Biochemist: Which surface does this nanobody cover on its target, bacterial glutaredoxin 2?

Structural biologist: The C-terminal helix, the tail after it and a neighbouring strand. All structures and outcomes here are computed predictions, and none is confirmed by experiment.

Biochemist: The target sequence is: MKILYFKNDKCSVCEAMLPKIKKVADDYNIDFEVIDVIKNPEIAGQNLVLTVPTVLFVDNGTELTRFARNFSVSEIVSFIERYLEFVNN

The starting nanobody, numbered sequentially rather than by an antibody scheme, is: QVQLQESGGGLVQPGGSLRLSCAASGDTSYFIYVGWYRQSPGKQRELVATIKRRGGTDHVYSVKGRFTISRENAKNAWYLQMNSLKPEDTGVYYCHADDLPGNDSWGQGTQVTVSS

How do they meet?

Structural biologist: The binder's CDR1 lies against the target's L64, E85 and F86, CDR2 holds the tail around N89, and CDR3 covers the helix around R82. Throughout, residues from D59 to N89 are the target's, and the rest are the binder's.

Biochemist: The first trial changes Y30→R in CDR1 and R54→N in CDR2. What happens?

Structural biologist: Predicted affinity is much lower. Y30 hydrogen-bonds to the target's D59 and rests against L64 and F86, while R54 holds V87 and N89. The variant has no reliable placement, so its contacts cannot be read. The starting design remains the baseline, the best so far.

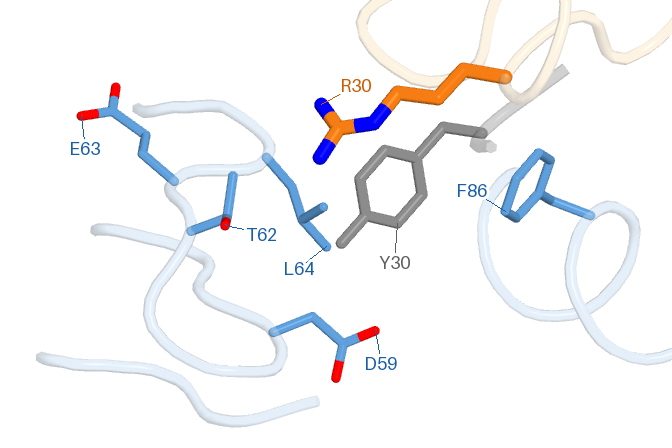
Y30→R near target D59, L64 and F86, with the old side chain gray, the new one orange and target residues blue. Throughout, dashed lines are the polar contacts of just the one model drawn; some don't hold up in repeat predictions, and the text doesn't count them.

Biochemist: What about F31→R and Y33→D, both in CDR1?

Structural biologist: They leave predicted affinity far lower, with no dependable pose. F31 only grazes the target's F86 and Y33 has no steady contact, so lost contacts explain little. Replacing aromatics with charges may disturb the loop itself.

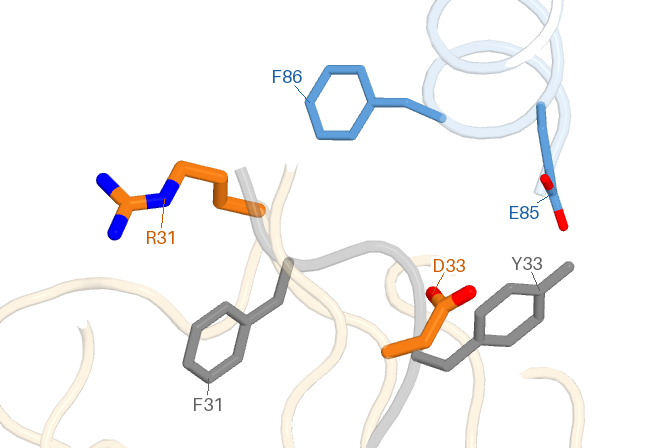
F31→R and Y33→D, overlaid on the earlier pose, near target E85 and F86.

Biochemist: And D98→Q, L100→Y and P101→M in CDR3?

Structural biologist: Predicted affinity is about the same. Q98 gives up the salt bridge to the target's R82, Y100 keeps leucine's helix contacts but loses L64, and M101 moves from L64 to T65 and adds a backbone hydrogen bond to R82. Elsewhere, K52 gains a salt bridge with E85 while CDR1 loses hydrophobic contacts. Gains and losses may cancel, and the baseline stays.

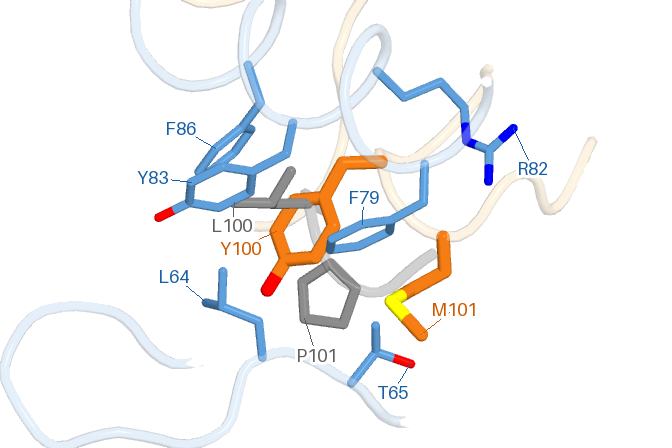
L100→Y and P101→M with target L64, T65, F79, R82, Y83 and F86.

Biochemist: How do I32→L in CDR1 and R54→K in CDR2 fare?

Structural biologist: Predicted affinity is higher, making this the baseline. L32 keeps the target's E85 and F86 and also reaches R82, perhaps because leucine branches farther from the backbone. K54 preserves the hydrogen bonds to V87 and N89 and adds contact with N88. Either change could be responsible.

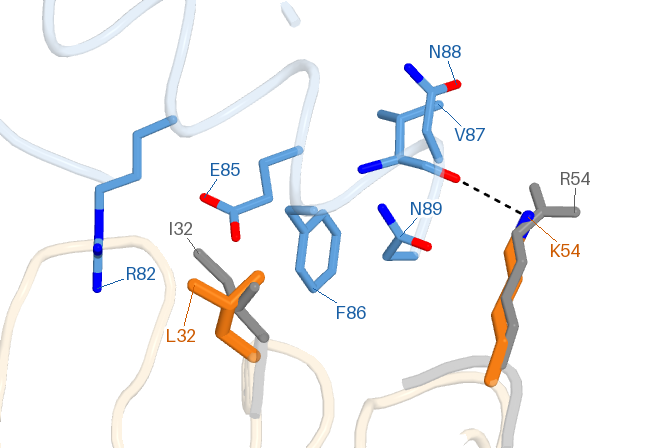
R54→K and I32→L along target R82 and E85 through N89.

Biochemist: Next come Y33→N, G56→N and G102→R, one in each CDR.

Structural biologist: The result is lower predicted affinity. Positions 33 and 56 make no steady contact before or after. Where G102 hardly meets the target's R82, R102 lies against it, bringing positive charges together, and R53 loses its hydrogen bond to the V87 backbone. Neither effect is isolated, and the baseline holds.

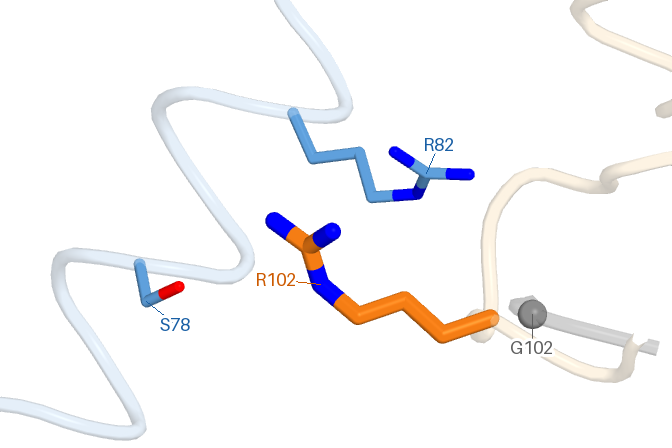
G102→R beside target S78 and R82.

Biochemist: What if G102→R comes with F31→I and P101→F?

Structural biologist: Predicted affinity is higher, and all three carry forward. P101 touches only the target's L64, whereas F101 spreads over L64, T65 and F79, plausibly burying more hydrophobic surface. I31 stays peripheral, and R102 again lies against R82, so that charge pairing can be tolerated. K52 gains a hydrogen bond to N89, although Y30 loses its bond to D59 and L100 loses both its L64 contact and its backbone bond to R82.

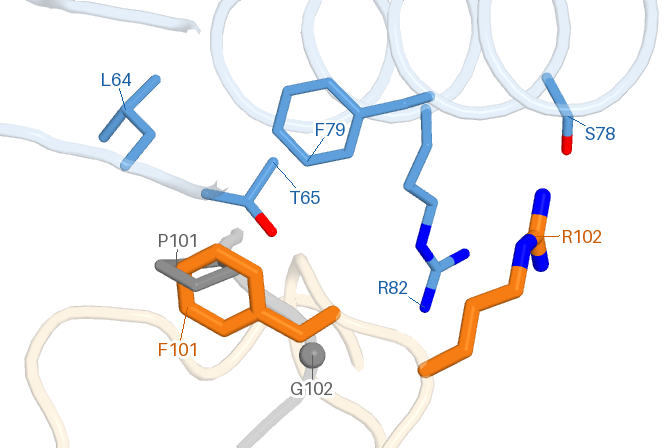
P101→F and G102→R with target L64, T65, S78, F79 and R82.

Biochemist: Suppose two positions revert, K54→R and R102→G.

Structural biologist: Predicted affinity is then lower. R54 lacks lysine's contact with the target's N88, and glycine has no side chain to lay along R82. L100 regains its backbone bond, but K52 and R53 lose hydrogen bonds to the tail. At least one of K54 and R102 seems useful, and both stay.

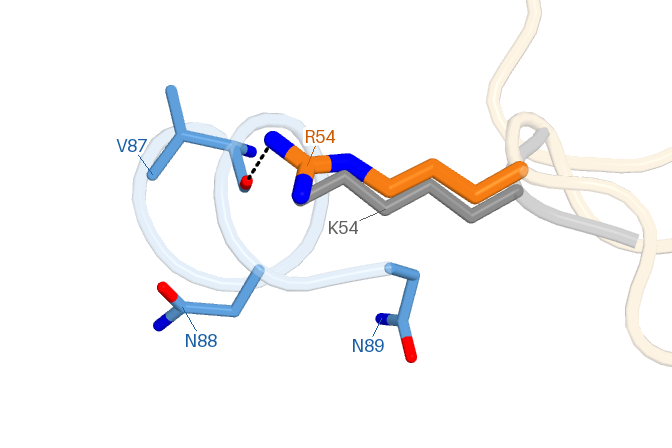
K54→R beside target V87, N88 and N89.

Biochemist: And glutamine at both, K54→Q and R102→Q?

Structural biologist: That gives much lower predicted affinity. Q102 still touches the target's R82, without the like charge. Q54 keeps N89 but loses N88 and the hydrogen bond to the V87 backbone, and K52 and R53 shed tail hydrogen bonds too. A long, positive side chain may suit the exposed carbonyls at the helix end.

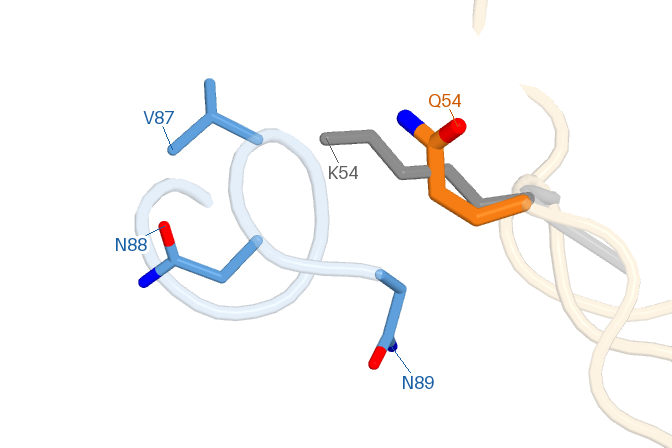
K54→Q beside target V87, N88 and N89.

Biochemist: What do L32→M, D98→E and L100→I do?

Structural biologist: Predicted affinity comes out lower. M32 keeps leucine's contacts and adds a backbone hydrogen bond with the target's N89, and E98 retains the salt bridge. I100 gains a backbone bond to R82 but no longer nestles against R82 and Y83, so its early branching may fit poorly. The K52 bond to N89 and the F101 contact with T65 also go.

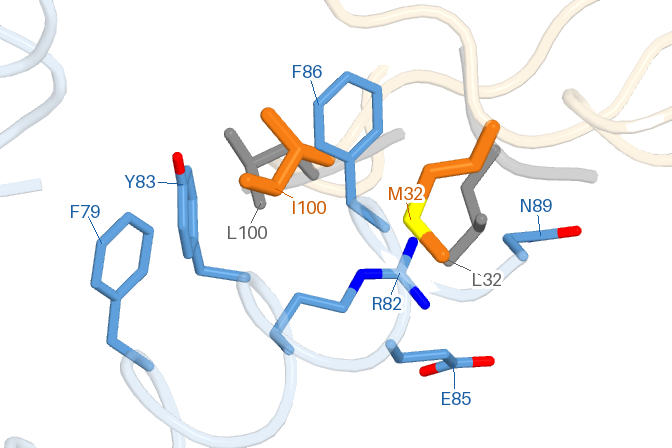
L100→I and L32→M with target F79, R82, Y83, E85, F86 and N89.

Biochemist: How about Y30→W with L100→G?

Structural biologist: Predicted affinity is far lower, and the binder finds no convincing position. Glycine removes the side chain that sits among the target's F79, R82, Y83 and F86, while tryptophan may crowd Y30's place by L64 and F86. Either could unsettle the interface.

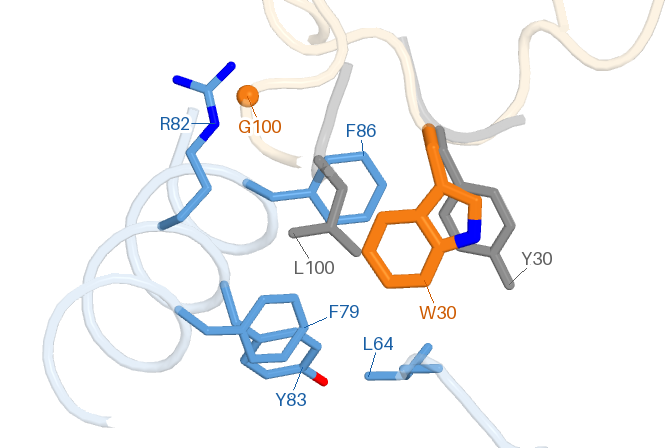
L100→G and Y30→W, overlaid on the earlier pose, with target L64, F79, R82, Y83 and F86.

Biochemist: Now take L32→I together with K54→R and R102→G.

Structural biologist: Against the baseline, predicted affinity is lower. I32 and G102 both largely lose the target's R82, and K52 loses its hydrogen bond to N89, though L100 recovers its backbone bond. R54 does touch N88 this time, so that contact alone cannot explain any advantage of lysine.

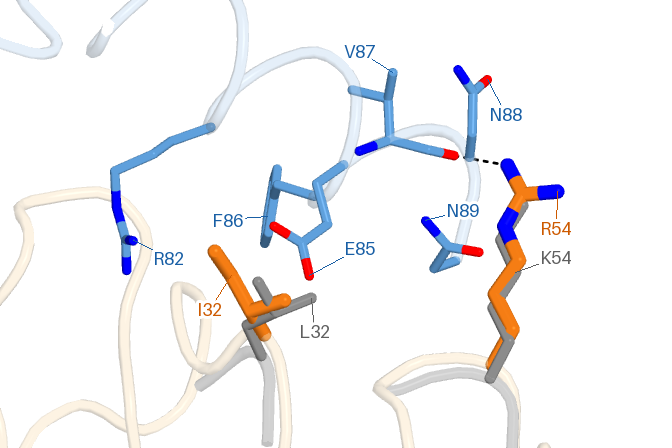
K54→R and L32→I along target R82 and E85 through N89.

Biochemist: What follows from S29→N and Y30→I in CDR1, plus D98→Q?

Structural biologist: Lower predicted affinity. Position 29 remains marginal, I30 loses the ring's contact with the target's L64 and scarcely reaches F86, and Q98 reduces the R82 salt bridge to a hydrogen bond. Since D98→Q also appears in the trial with unchanged predicted affinity, I suspect the missing ring contributes.

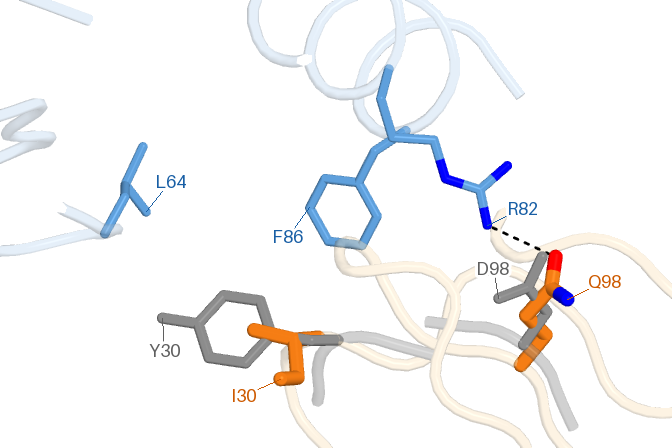
Y30→I and D98→Q with target L64, R82 and F86.

Biochemist: And L32→M combined with Y33→N and G56→N?

Structural biologist: Here predicted affinity is higher, and this becomes the baseline. Flexible M32 extends leucine's contacts to the target's N89, and N33 hydrogen-bonds to N89, which Y33 does not. N56 has no steady contact. R53 also closes on N89 and L100 regains its backbone bond, while K52 loses its hydrogen bond and F101 leaves T65. Each change appears in an earlier trial with lower predicted affinity, so context matters, and M32 and N33 may cooperate.

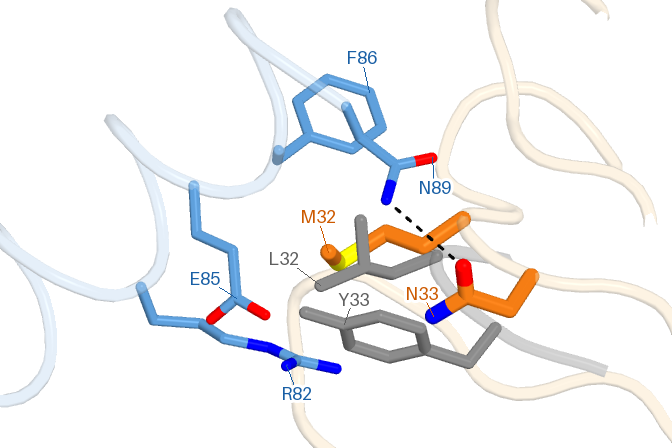
L32→M and Y33→N with target R82, E85, F86 and N89.

Biochemist: What about I31→K, N33→D and D99→E?

Structural biologist: Predicted affinity is much lower, without a trustworthy pose. I31 is peripheral, N33 bonds to the target's N89, and D99 makes a backbone bond with R82. Aspartate lacks asparagine's hydrogen-bond donor and might be repelled by the target's C-terminus. As in the earlier D33 variant, though, position 31 also becomes charged, so the causes are entangled.

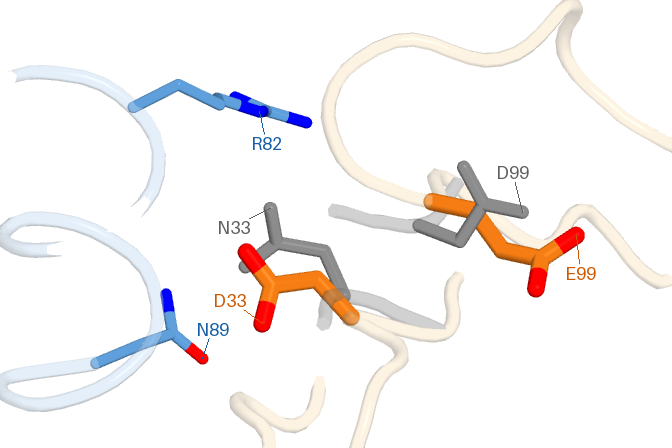
N33→D and D99→E, overlaid on the earlier pose, with target R82 and N89.

Biochemist: How does the trial of M32→L, K54→N and D98→S turn out?

Structural biologist: With far lower predicted affinity. L32 falls short of the target's N89, the shorter N54 loses the hydrogen bond to the V87 backbone, and S98 gives up the salt bridge to R82. N33 and R53 also lose bonds to N89, so both helix and tail are less well held.

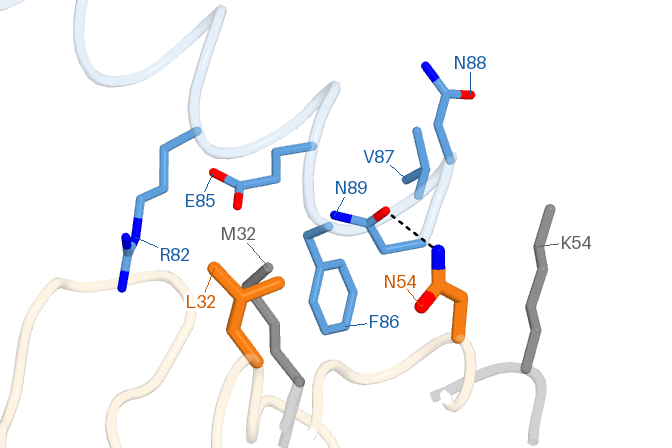
M32→L and K54→N along target R82 and E85 through N89.

Biochemist: And just M32→L and K54→N?

Structural biologist: Predicted affinity is lower, though less severely. The same tail contacts disappear, along with K52's contact with the target's N89, but the salt bridge survives. Only position 98 separates these two variants, so aspartate is favored over serine here, probably for its charge pairing with R82.

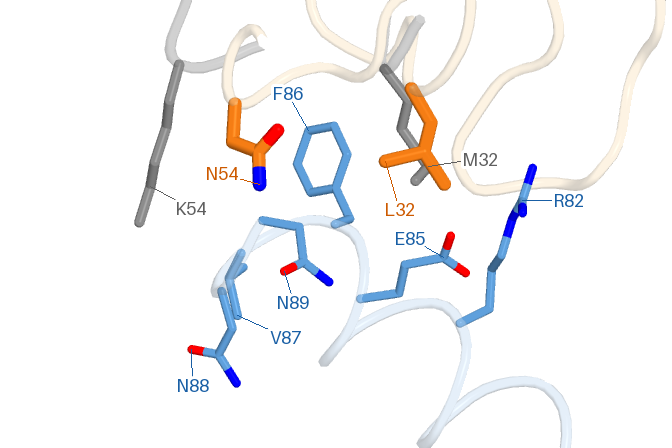
M32→L and K54→N with target R82, E85, F86, V87, N88 and N89.

Biochemist: What happens with Y30→L, I31→N and R102→T?

Structural biologist: Predicted affinity ends up much lower, and the placement is uncertain. The changes remove the ring that meets the target's L64 and F86, make position 31 polar, and shorten the side chain lying along R82. Any of these could matter.

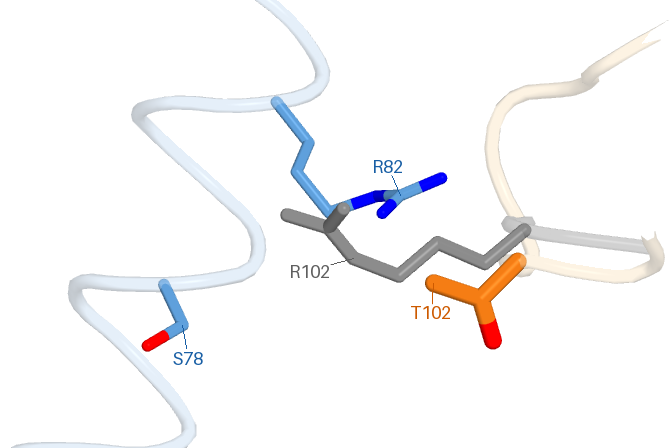
R102→T beside target S78 and R82.

Biochemist: And S29→R, I31→R and R102→Y?

Structural biologist: Again predicted affinity is far lower, with no reliable complex. S29 and I31 only skim the target's F86, so their contacts offer little explanation, and R102's contact with R82 may be lost. Every charged or polar replacement at 31 accompanies a lost pose, hinting that CDR1 needs a hydrophobic residue there.

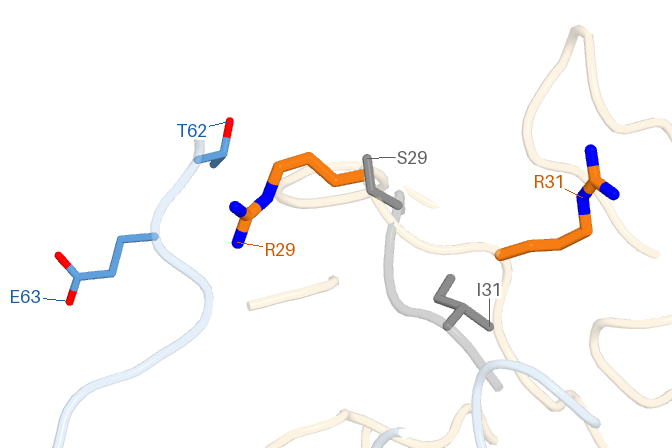
S29→R and I31→R, overlaid on the earlier pose, near target T62 and E63.

Biochemist: What about Y30→R, D98→Y and L100→F?

Structural biologist: Much lower predicted affinity, and no settled pose. Position 30 loses its ring, and tyrosine at 98 cannot form a salt bridge with the target's R82. Tyrosine at 100 is tolerated in an earlier trial, so aromatic bulk there seems a less likely cause.

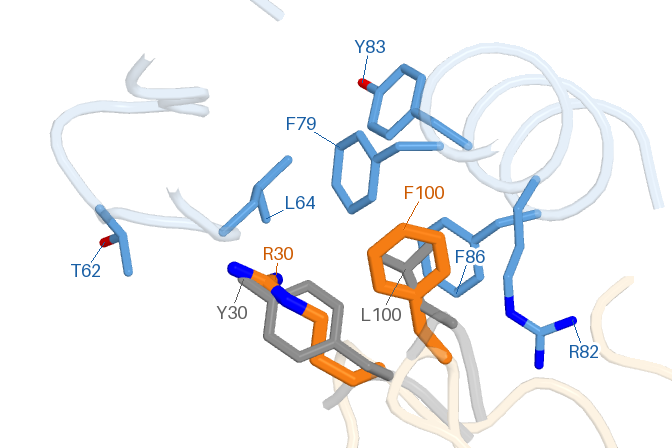
L100→F and Y30→R with target T62, L64, F79, R82, Y83 and F86.

Biochemist: Which design is best overall?

Structural biologist: The baseline carrying F31→I, I32→M, Y33→N, R54→K, G56→N, P101→F and G102→R. Its predicted affinity is much higher than the starting design's, though the modelled interface is only moderately confident.

Its sequence is: QVQLQESGGGLVQPGGSLRLSCAASGDTSYIMNVGWYRQSPGKQRELVATIKRKGNTDHVYSVKGRFTISRENAKNAWYLQMNSLKPEDTGVYYCHADDLFRNDSWGQGTQVTVSS

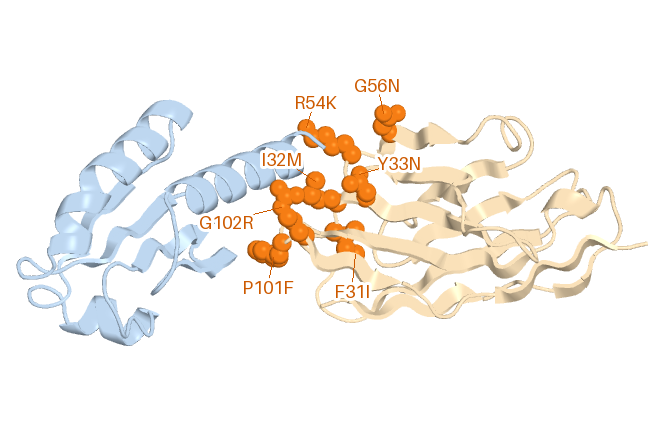
The final complex, target pale blue and binder pale orange, with side chains that differ from the start as orange spheres.

Biochemist: So what does this target want from a binder?

Structural biologist: The predictions favor hydrophobic cover for the target's L64, F79, Y83 and F86, supplied by the binder's Y30, L100 and F101. At the target's R82 they favor an acidic partner at 98, with R102 alongside despite its charge. For the tail, they favor a long, flexible M32 and a neutral hydrogen-bonding N33 reaching N89, with the basic R53 and K54 bonding to the backbone.

They argue against replacing Y30, putting polar or charged residues at 31, aspartate at 33, neutral amides at 54, serine at 98, and glycine or isoleucine at 100. Most of these changes come in combinations, so the individual preferences remain inferences.